# A nanobody interface with a DUF2478 domain

## The starting design

The starting design is a nanobody that meets its target, a DUF2478 domain-containing protein from a Rhodospirillaceae bacterium, through CDR3 and CDR2. Nothing here has been assayed: the structures and all effects on binding are computed predictions.

Target sequence: MTDSTAMNENTPAWHAWMRPDQRTGYAVAAVASNGSGTTGLVLTEVARRLQAEGHRLAGVVQIEQDRDPDALCDMVLTVLPDGPRIDITQILGRHAQSCRLDQQALEDAVGFVDRSLDDRSQLLVINKFGKRESEGGGFRQTIARAVELDVPVLLGIGTEERHALEDYIGEDLVILPDDAGTILAWCHSCLEKH

Starting binder sequence: QVQLQESGGGLVQAGGSLRLSCAASGRTSSIGSMGWFRQAPGKEREFVAAIILDGGSTYDADSVKGRFAISRDNAKNTVYLQMNSLKPEDTAVYYCAALKKEYFSSEADRYDYWGQGTQVTVSS

Here is the predicted structure of the unmutated complex.
């Protein structure tokens, strides 16, 4: 294979973590937010393309077209592969500038994912490793189960939870840019080895 | 353009059962999901259960999980709420609601259409 098609040495270290002779642990990658709020949509596009290729996914992604200019916060998740869509937003008054997770709705989404995740799943996608996960709840146990099943894990994270995720996963965590092409390349690498 | 009519409420003793019905009429092809909310006196309207009409997936509030079941008939113009093992705290006005989108929501403000409500009273 020619090096002319390879990413140059300025590429994030995920290539180094992906090399077969250096990989000794879990296939877990996190997509770091660049502050634009687009990471959830990028993960949705990645999941759509992998499913179109015939891969069996588990997890949750954000739906693309639930943004309402009059809504202060919209978080509707699609449960993969064939699960329902569920609104996990709690609206706090007319003037709230904060979106609050509906913790019960989030737990129900976790339940849907847990029922579909098994050793036939090729990739677990979680739209966001957030405050609930950093505190030991939400999808944290789902991630652990995917690792136990040798199912690769792709997560979205914000800057505030990155340290907690690094502590949770350790040295095997790969950080990916918020770029669908790069993320898909990582996913395809995992799917070829799995 | 969509009208929702609840029926089946009434008085029942604790431990008993009721089945609520919600019949939709008008432009029912625009409905993606339907659900039930309830409101006890002096309280906020509380989500109970929802169903996505295409595929029939259901979603229940934790407070009623295992006791209530939402379903629909084959014509998909009527949804039901089967309520078992009723408790006095289930006493409320039960409202049917419909959403043009194909997703579950526990937020009443998301719903496009509402029925008039039916009273359920559970005596101890």
């Amino acid at each position: 294979m020619t090096d002319s098609t390879a990413m140059n040495e300025n590429t994030p270290a995920w290539h180094a973590w992906m090399r077969p002779d250096q990989r000794t642990g879990y296939a877990v990658a996190a997509v770091a937010s660049n502050g634009s709020g687009t990471t959830g949509l990028v993960l949705t596009e990645v999941a759509r393309r992998l499913q179109a290729e015939g891969h069996r996914l588990a997890g949750v992604v954000q739906i693309e077209q639930d943004r309402d200019p009059d809504a202060l916060c919209d978080m509707v998740l699609t449960v993969l592969p064939d699960g329902p869509r569920i609104d996990i937003t709690q609206i706090l008054g007319r003037h709230a500038q904060s979106c609050r997770l509906d913790q019960q709705a989030l737990e129900d989404a976790v339940g849907f994912v847990d029922r579909s995740l098994d050793d036939r799943s090729q990739l677990l996608v979680i739209n966001k490793f957030g405050k609930r996960e950093s505190e030991g709840g939400g999808f944290r146990q789902t991630i652990a189960r995917a690792v136990e099943l040798d199912v690769p894990v792709l997560l979205g994270i914000g800057t505030e939870e990155r340290h907690a995720l690094e502590d949770y996963i350790g040295e095997d965590l790969v950080i990916l840019p918020d770029d669908a092409g790069t993320i898909l390349a990582w996913c395809h690498s995992c799917l070829e080895k799995h | 353009q969509v009208q929702l009519q609840e029926s089946g409420g009434g008085l029942v003793q604790a431990g008993g059962s009721l089945r609520l019905s919600c019949a939709a009429s008008g432009r029912t092809s625009s409905i993606g999901s339907m659900g039930w909310f309830r409101q006890a006196p002096g309280k906020e309207r509380e989500f109970v259960a929802a169903i996505i009409l295409d595929g029939g997936s259901t979603y229940d509030a934790d407070s009623v999980k295992g006791r209530f079941a939402i379903s629909r008939d084959n014509a998909k113009n009527t949804v039901y709420l089967q309520m078992n093992s009723l408790k006095p705290e289930d006493t409320a006005v039960y409202y049917c609601a419909a959403l043009k989108k194909e997703y579950f929501s526990s937020e009443a403000d998301r719903y496009d259409y509402w029925g008039q409500g039916t009273q359920v009273t559970v005596s101890s």

Numbering runs sequentially along each chain and follows no antibody scheme. CDR3 lies along a target strand, with the backbone of binder Phe104 hydrogen-bonded to that of target Arg85 and Asp87. Binder Tyr103, Ser105 and Arg110 gather around this aspartate, while Ser106 and Glu107 lie near target Asp102. From CDR2, Ile52 rests against target Pro84, and Tyr59 reaches Ile86 and the helix residue Asp108.

Each candidate carries edits to the binder and is compared with the parent sequence, the best design up to that point.

## CDR2 and the target strand

The first candidate, T58F, replaces a CDR2 threonine that only grazes target Phe112. Its predicted affinity is decreased relative to the parent sequence, which is retained. The variant has no reliably modelled placement, and so faint an original contact does little to explain the loss.

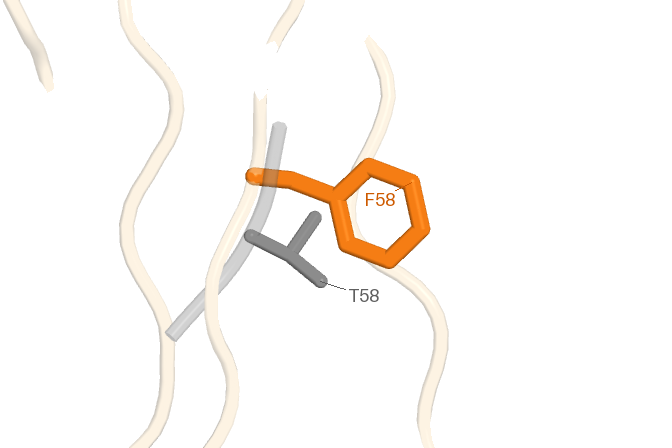
T58F, with no target residue near enough to draw; in the close-ups the old side chain is gray, the new one orange and target residues blue. In every panel, a dashed line is a polar contact in that particular model; only those that persist from model to model count as bonds in the text.

Y103F removes the hydroxyl from a CDR3 tyrosine lying against target Val76, Arg85 and Asp87. The computed binding call is a loss, and the tyrosine stays. No dependable pose emerges. The hydroxyl may suit these partly charged surroundings better than a bare ring does, although no specific hydrogen bond is assigned to it.

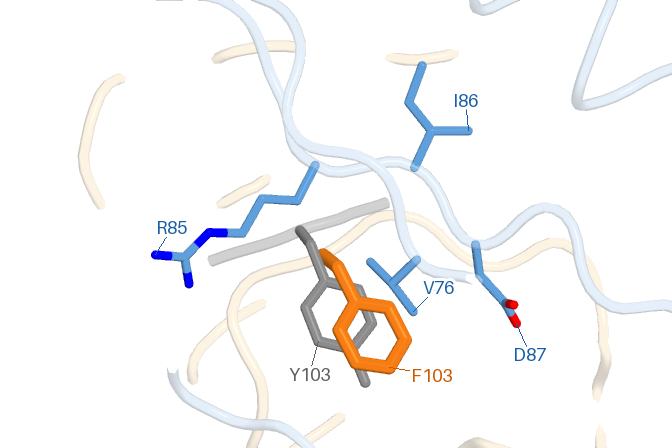
Y103F beside target Val76, Arg85, Ile86 and Asp87.

R110Y exchanges a CDR3 arginine that forms a salt bridge with target Asp87, hydrogen-bonds to the Cys73 backbone and leans on Ile91. Predicted affinity after this edit stands below that of the parent sequence, so it is set aside. The binding arrangement is uncertain, but tyrosine presumably cannot replace a positive charge at this acidic site.

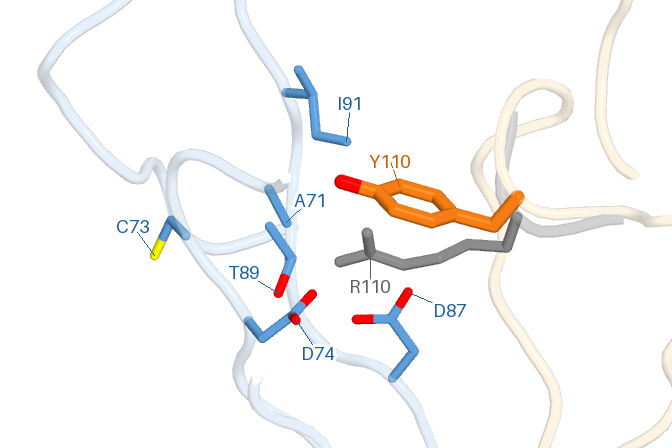
R110Y, overlaid on the earlier pose, with target Ala71, Cys73, Asp74, Asp87, Thr89 and Ile91.

F104L alters the residue that pairs with the target strand and rests its ring on Pro84 and Ile86. The candidate is predicted to bind better and becomes the parent sequence. Leucine keeps both the backbone pairing and the hydrophobic contacts. Binder Ser57 now meets Pro84, and binder Glu107 meets Ile91 and no longer crowds the like charge of target Asp102. The benefit may come from this resettling rather than from leucine itself.

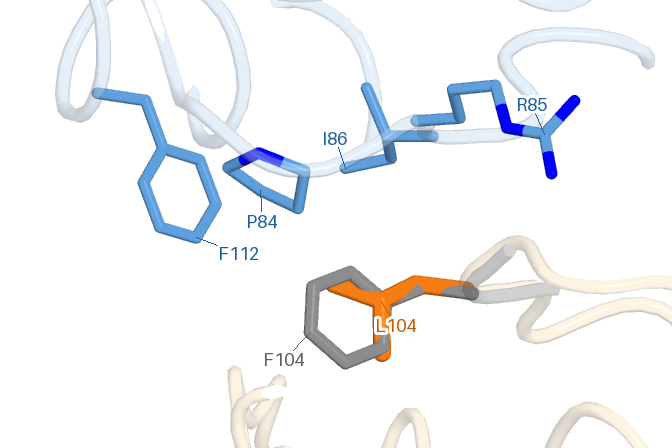
F104L with target Pro84, Arg85, Ile86 and Phe112.

R110V returns to the arginine, which in the current parent forms salt bridges with target Asp74 and Asp87 and a hydrogen bond with Thr89. With valine in place, the binder is predicted to underperform the parent by a wide margin, and Arg110 is kept. No trustworthy pose is found. Like tyrosine, valine lacks the charge these aspartates appear to favor, and it is also much shorter.

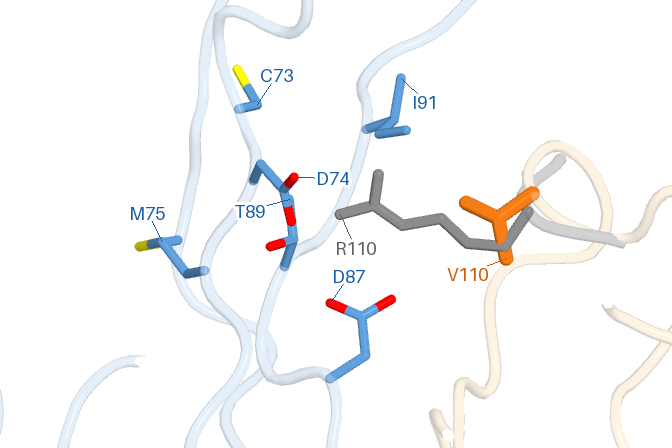
R110V, overlaid on the earlier pose, with target Cys73, Asp74, Met75, Asp87, Thr89 and Ile91.

## CDR3 between the strand and the helix

S106R lengthens a CDR3 serine that now makes only glancing contact with target Asp102. This candidate is expected to bind more tightly and takes over as parent. The arginine extends along Gln104 and Ala105 of the target helix and forms a salt bridge with Asp108, while binder Leu104 loses touch with Ile86. A long, positive side chain probably exploits an acidic surface that serine can hardly reach.

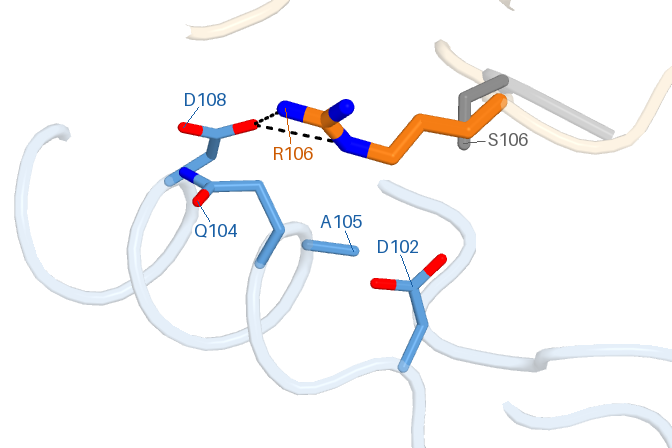
S106R with target Asp102, Gln104, Ala105 and Asp108.

The next candidate combines S29F, Y103E, L104F and R106S. Ser29, in CDR1, has no persistent target contact, and Tyr103 lies against Val76, Arg85 and Asp87. Leu104 pairs with the strand and touches Pro84 and Phe112, while Arg106 bridges to Asp108. Predicted affinity is sharply decreased, and none of the edits is kept. The variant cannot be placed with confidence. Glutamate beside target Asp87 is a plausible liability, as is the loss of the arginine, but the effects cannot be separated.

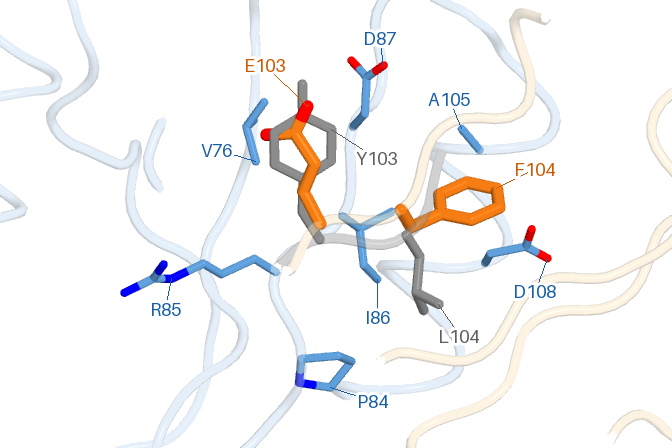
L104F and Y103E, overlaid on the earlier pose, with target Val76, Pro84, Arg85, Ile86, Asp87, Ala105 and Asp108.

E107P replaces a CDR3 glutamate that lies against target Ile91 and hydrogen-bonds to its backbone. The predicted result is a large loss, leaving the parent unchanged. No clear pose is obtained. Proline has no polar side chain and restricts the backbone, so it may both remove the bond and distort the loop.

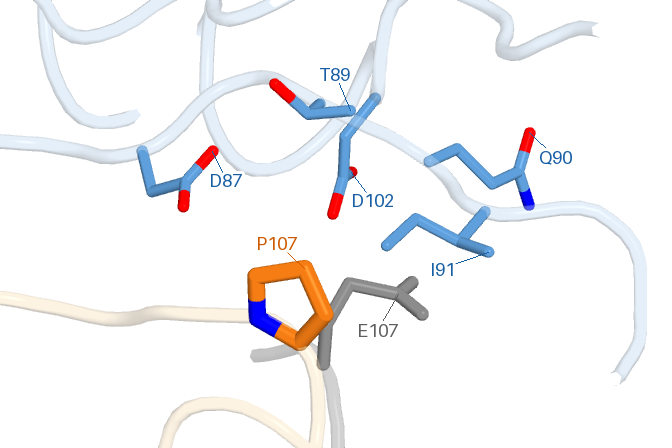
E107P with target Asp87, Thr89, Gln90, Ile91 and Asp102.

## The surface around target Pro84 and Arg85

I52L, S57Y, L104F and D109E are introduced together. Binder Ile52, Ser57 and Leu104 all touch target Pro84, with Leu104 also reaching Phe112, and Asp109 just brushes Ile91. Computed affinity stands above that of the parent sequence, and all four edits are carried forward.

Leu52 keeps the Pro84 contact, Tyr57 covers Gly83 and Pro84, and Glu109 lightly touches Ile91 and Arg94. Phe104 meets Pro84 and Ile86 with its backbone pairing intact. Binder Arg106 switches its salt bridge from target Asp108 to Asp102. Asp108 gains a hydrogen bond from binder Tyr59, though also a nearby like charge in binder Asp62. No single edit can be credited, but phenylalanine's return suggests that position 104 accepts either residue.

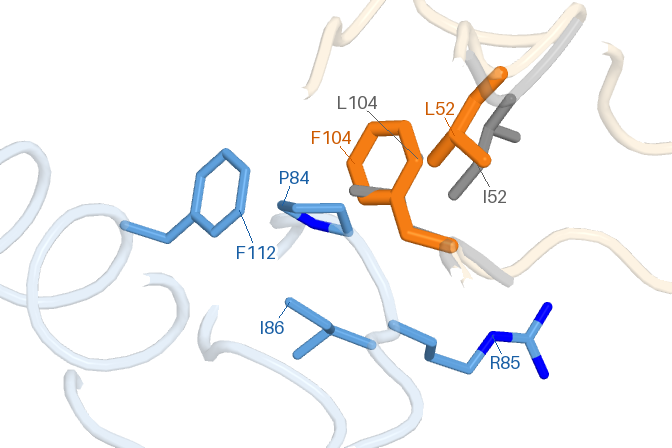
L104F and I52L with target Pro84, Arg85, Ile86 and Phe112.

Another candidate joins Y59H, F104I, R106F and E109Q. In the parent, Tyr59 contacts target Ile86 and bonds to Asp108, and Phe104 covers Pro84 and Ile86. Arg106 pairs with Asp102 beside the helix, and Glu109 skims Ile91 and Arg94. The combination is predicted to be far worse and is discarded.

His59 keeps the Asp108 bond but misses Ile86, and Ile104 keeps the backbone pairing but loses its hydrophobic contacts. Phe106 lies against Ala105 and Asp108 without a salt bridge, and Gln109 settles on Ile91. Exposure of Ile86 and loss of the charge pair may both contribute, and backbone pairing alone appears insufficient.

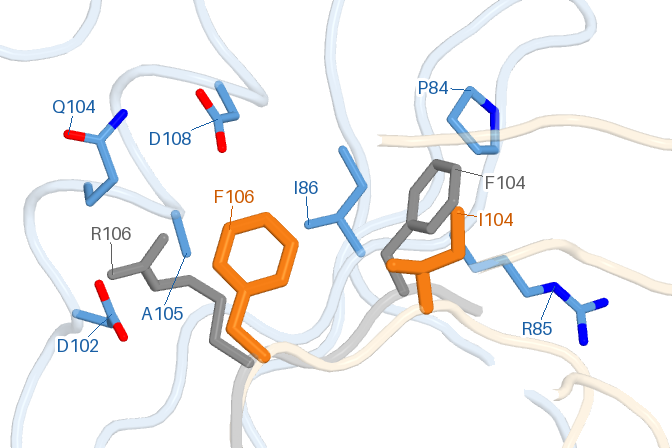
F104I and R106F with target Pro84, Arg85, Ile86, Asp102, Gln104, Ala105 and Asp108.

E102K reverses the charge of binder Glu102, whose backbone hydrogen-bonds to target Arg85. With lysine in place, the binder is predicted to fall short of the parent, and the glutamate remains. Lys102 only grazes Asp66 and Arg85, and the hydrogen bond is gone. Repulsion from Arg85 may shift this part of the loop.

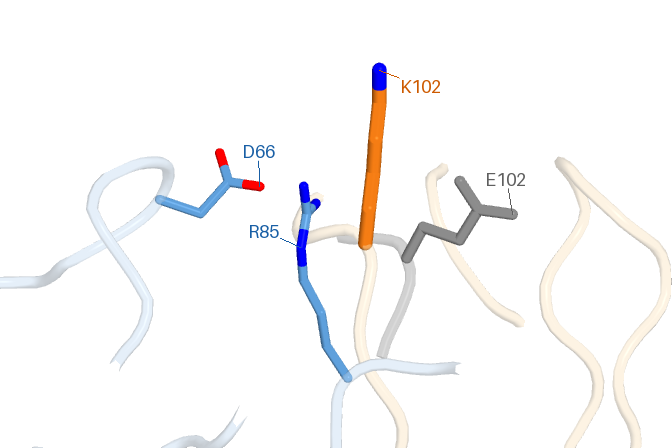
E102K with target Asp66 and Arg85.

Y57G removes the CDR2 side chain that covers target Gly83 and Pro84. The candidate is expected to bind more tightly and becomes the parent sequence. Glycine makes no lasting contact, while binder Glu109 sits more firmly against Ile91. The contacts offer little explanation, though the ring is apparently dispensable and glycine may let CDR2 relax.

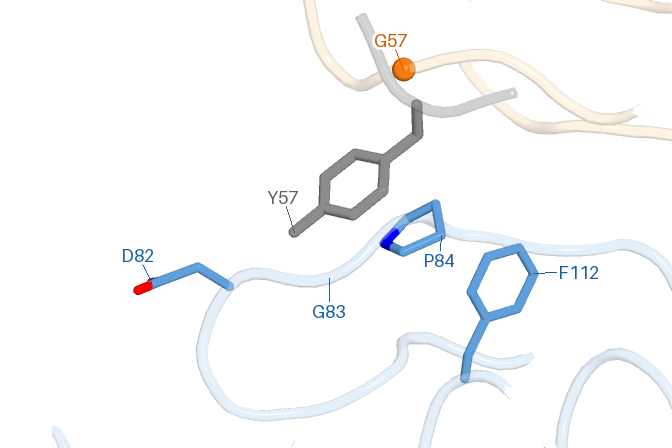
Y57G with target Asp82, Gly83, Pro84 and Phe112.

## CDR3 near target Asp87 and Asp66

S105I replaces a serine that nestles against target Asp87 and hydrogen-bonds to it. Predicted affinity is greatly decreased, and the serine is retained. Isoleucine scarcely reaches the aspartate, and other contacts rearrange. Binder Asp54 pairs with target Arg85, Lys101 moves from Asp66 to Asp68, Arg106 switches back to Asp108, and Glu109 loses its hold on Ile91. A bulky side chain with no hydroxyl probably displaces the loop from Asp87.

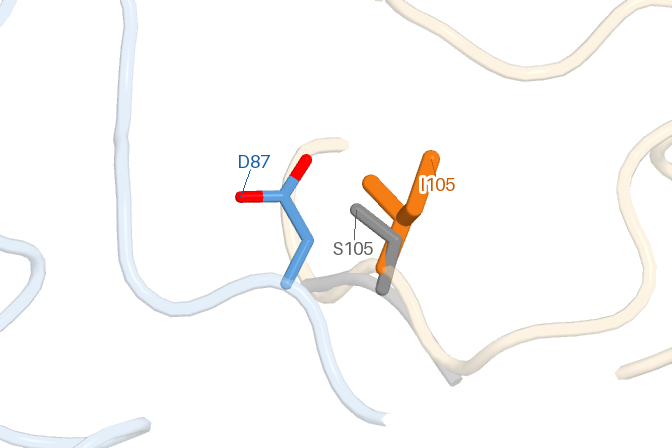
S105I beside target Asp87.

L52F, E102K, Y103Q and R106Y form the next candidate. Leu52 lightly touches target Pro84, and Glu102 bonds to Arg85 through its backbone. Tyr103 spans Val76, Arg85 and Asp87, and Arg106 pairs with Asp102. The computed binding call is a large loss, and the parent stands.

Phe52 meets Pro84 more fully, but Lys102 again loses the backbone bond and Gln103 retains only Arg85. Tyr106 lies along the helix and bonds to Asp108, while binder Tyr59 leaves Asp108 and Ile86 for Phe112. Binder Lys101 gains a salt bridge with Asp74. The new contacts seem not to offset those lost, although only E102K has been examined alone.

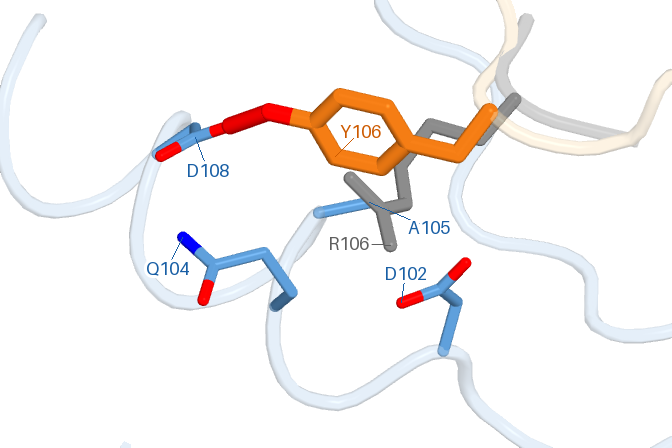
R106Y with target Asp102, Gln104, Ala105 and Asp108.

K101L replaces a CDR3 lysine that lies against target Asp66 and hydrogen-bonds to its backbone. Predicted affinity stands far below that of the parent sequence, and the edit is dropped. The variant has no dependable pose. Leucine cannot make the side-chain hydrogen bond and is probably a poor match for this acidic loop.

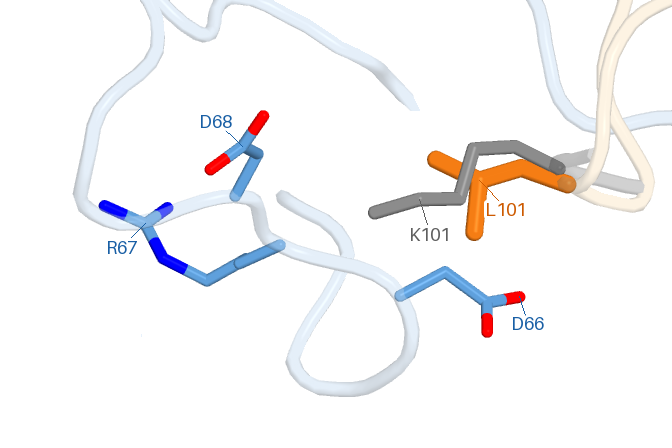
K101L, overlaid on the earlier pose, with target Asp66, Arg67 and Asp68.

## The final design and what the target favors

The best design overall is the Y57G candidate, which differs from the start by I52L, S57G, S106R and D109E. Its interface is modelled with confidence, and it is predicted to bind far better than the starting design.

Final binder sequence: QVQLQESGGGLVQAGGSLRLSCAASGRTSSIGSMGWFRQAPGKEREFVAAILLDGGGTYDADSVKGRFAISRDNAKNTVYLQMNSLKPEDTAVYYCAALKKEYFSREAERYDYWGQGTQVTVSS

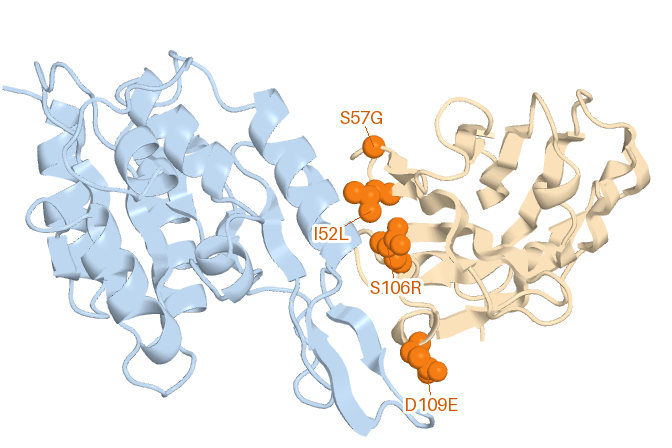
The final complex, with the target pale blue, the binder pale orange and side chains that differ from the start as orange spheres.

The predictions favor a CDR3 that pairs backbone to backbone with target Arg85 and Asp87, with phenylalanine or leucine at binder position 104 covering Pro84. Around Asp87 they favor the binder's aromatic, polar Tyr103, small hydrogen-bonding Ser105 and positive Arg110. Positive side chains also suit the flanking acidic sites, with binder Lys101 at target Asp66 and binder Arg106 within reach of Asp102 or Asp108. Glutamate is preferred at binder position 102, beside target Arg85, and at 107, against Ile91. In CDR2, Tyr59 links target Ile86 and Asp108, while position 57 needs no side chain.

The predictions disfavor hydrophobic or aromatic replacements for the polar CDR3 residues that face aspartates, as well as loss of the Tyr103 hydroxyl, lysine at 102, proline at 107 and phenylalanine at 58.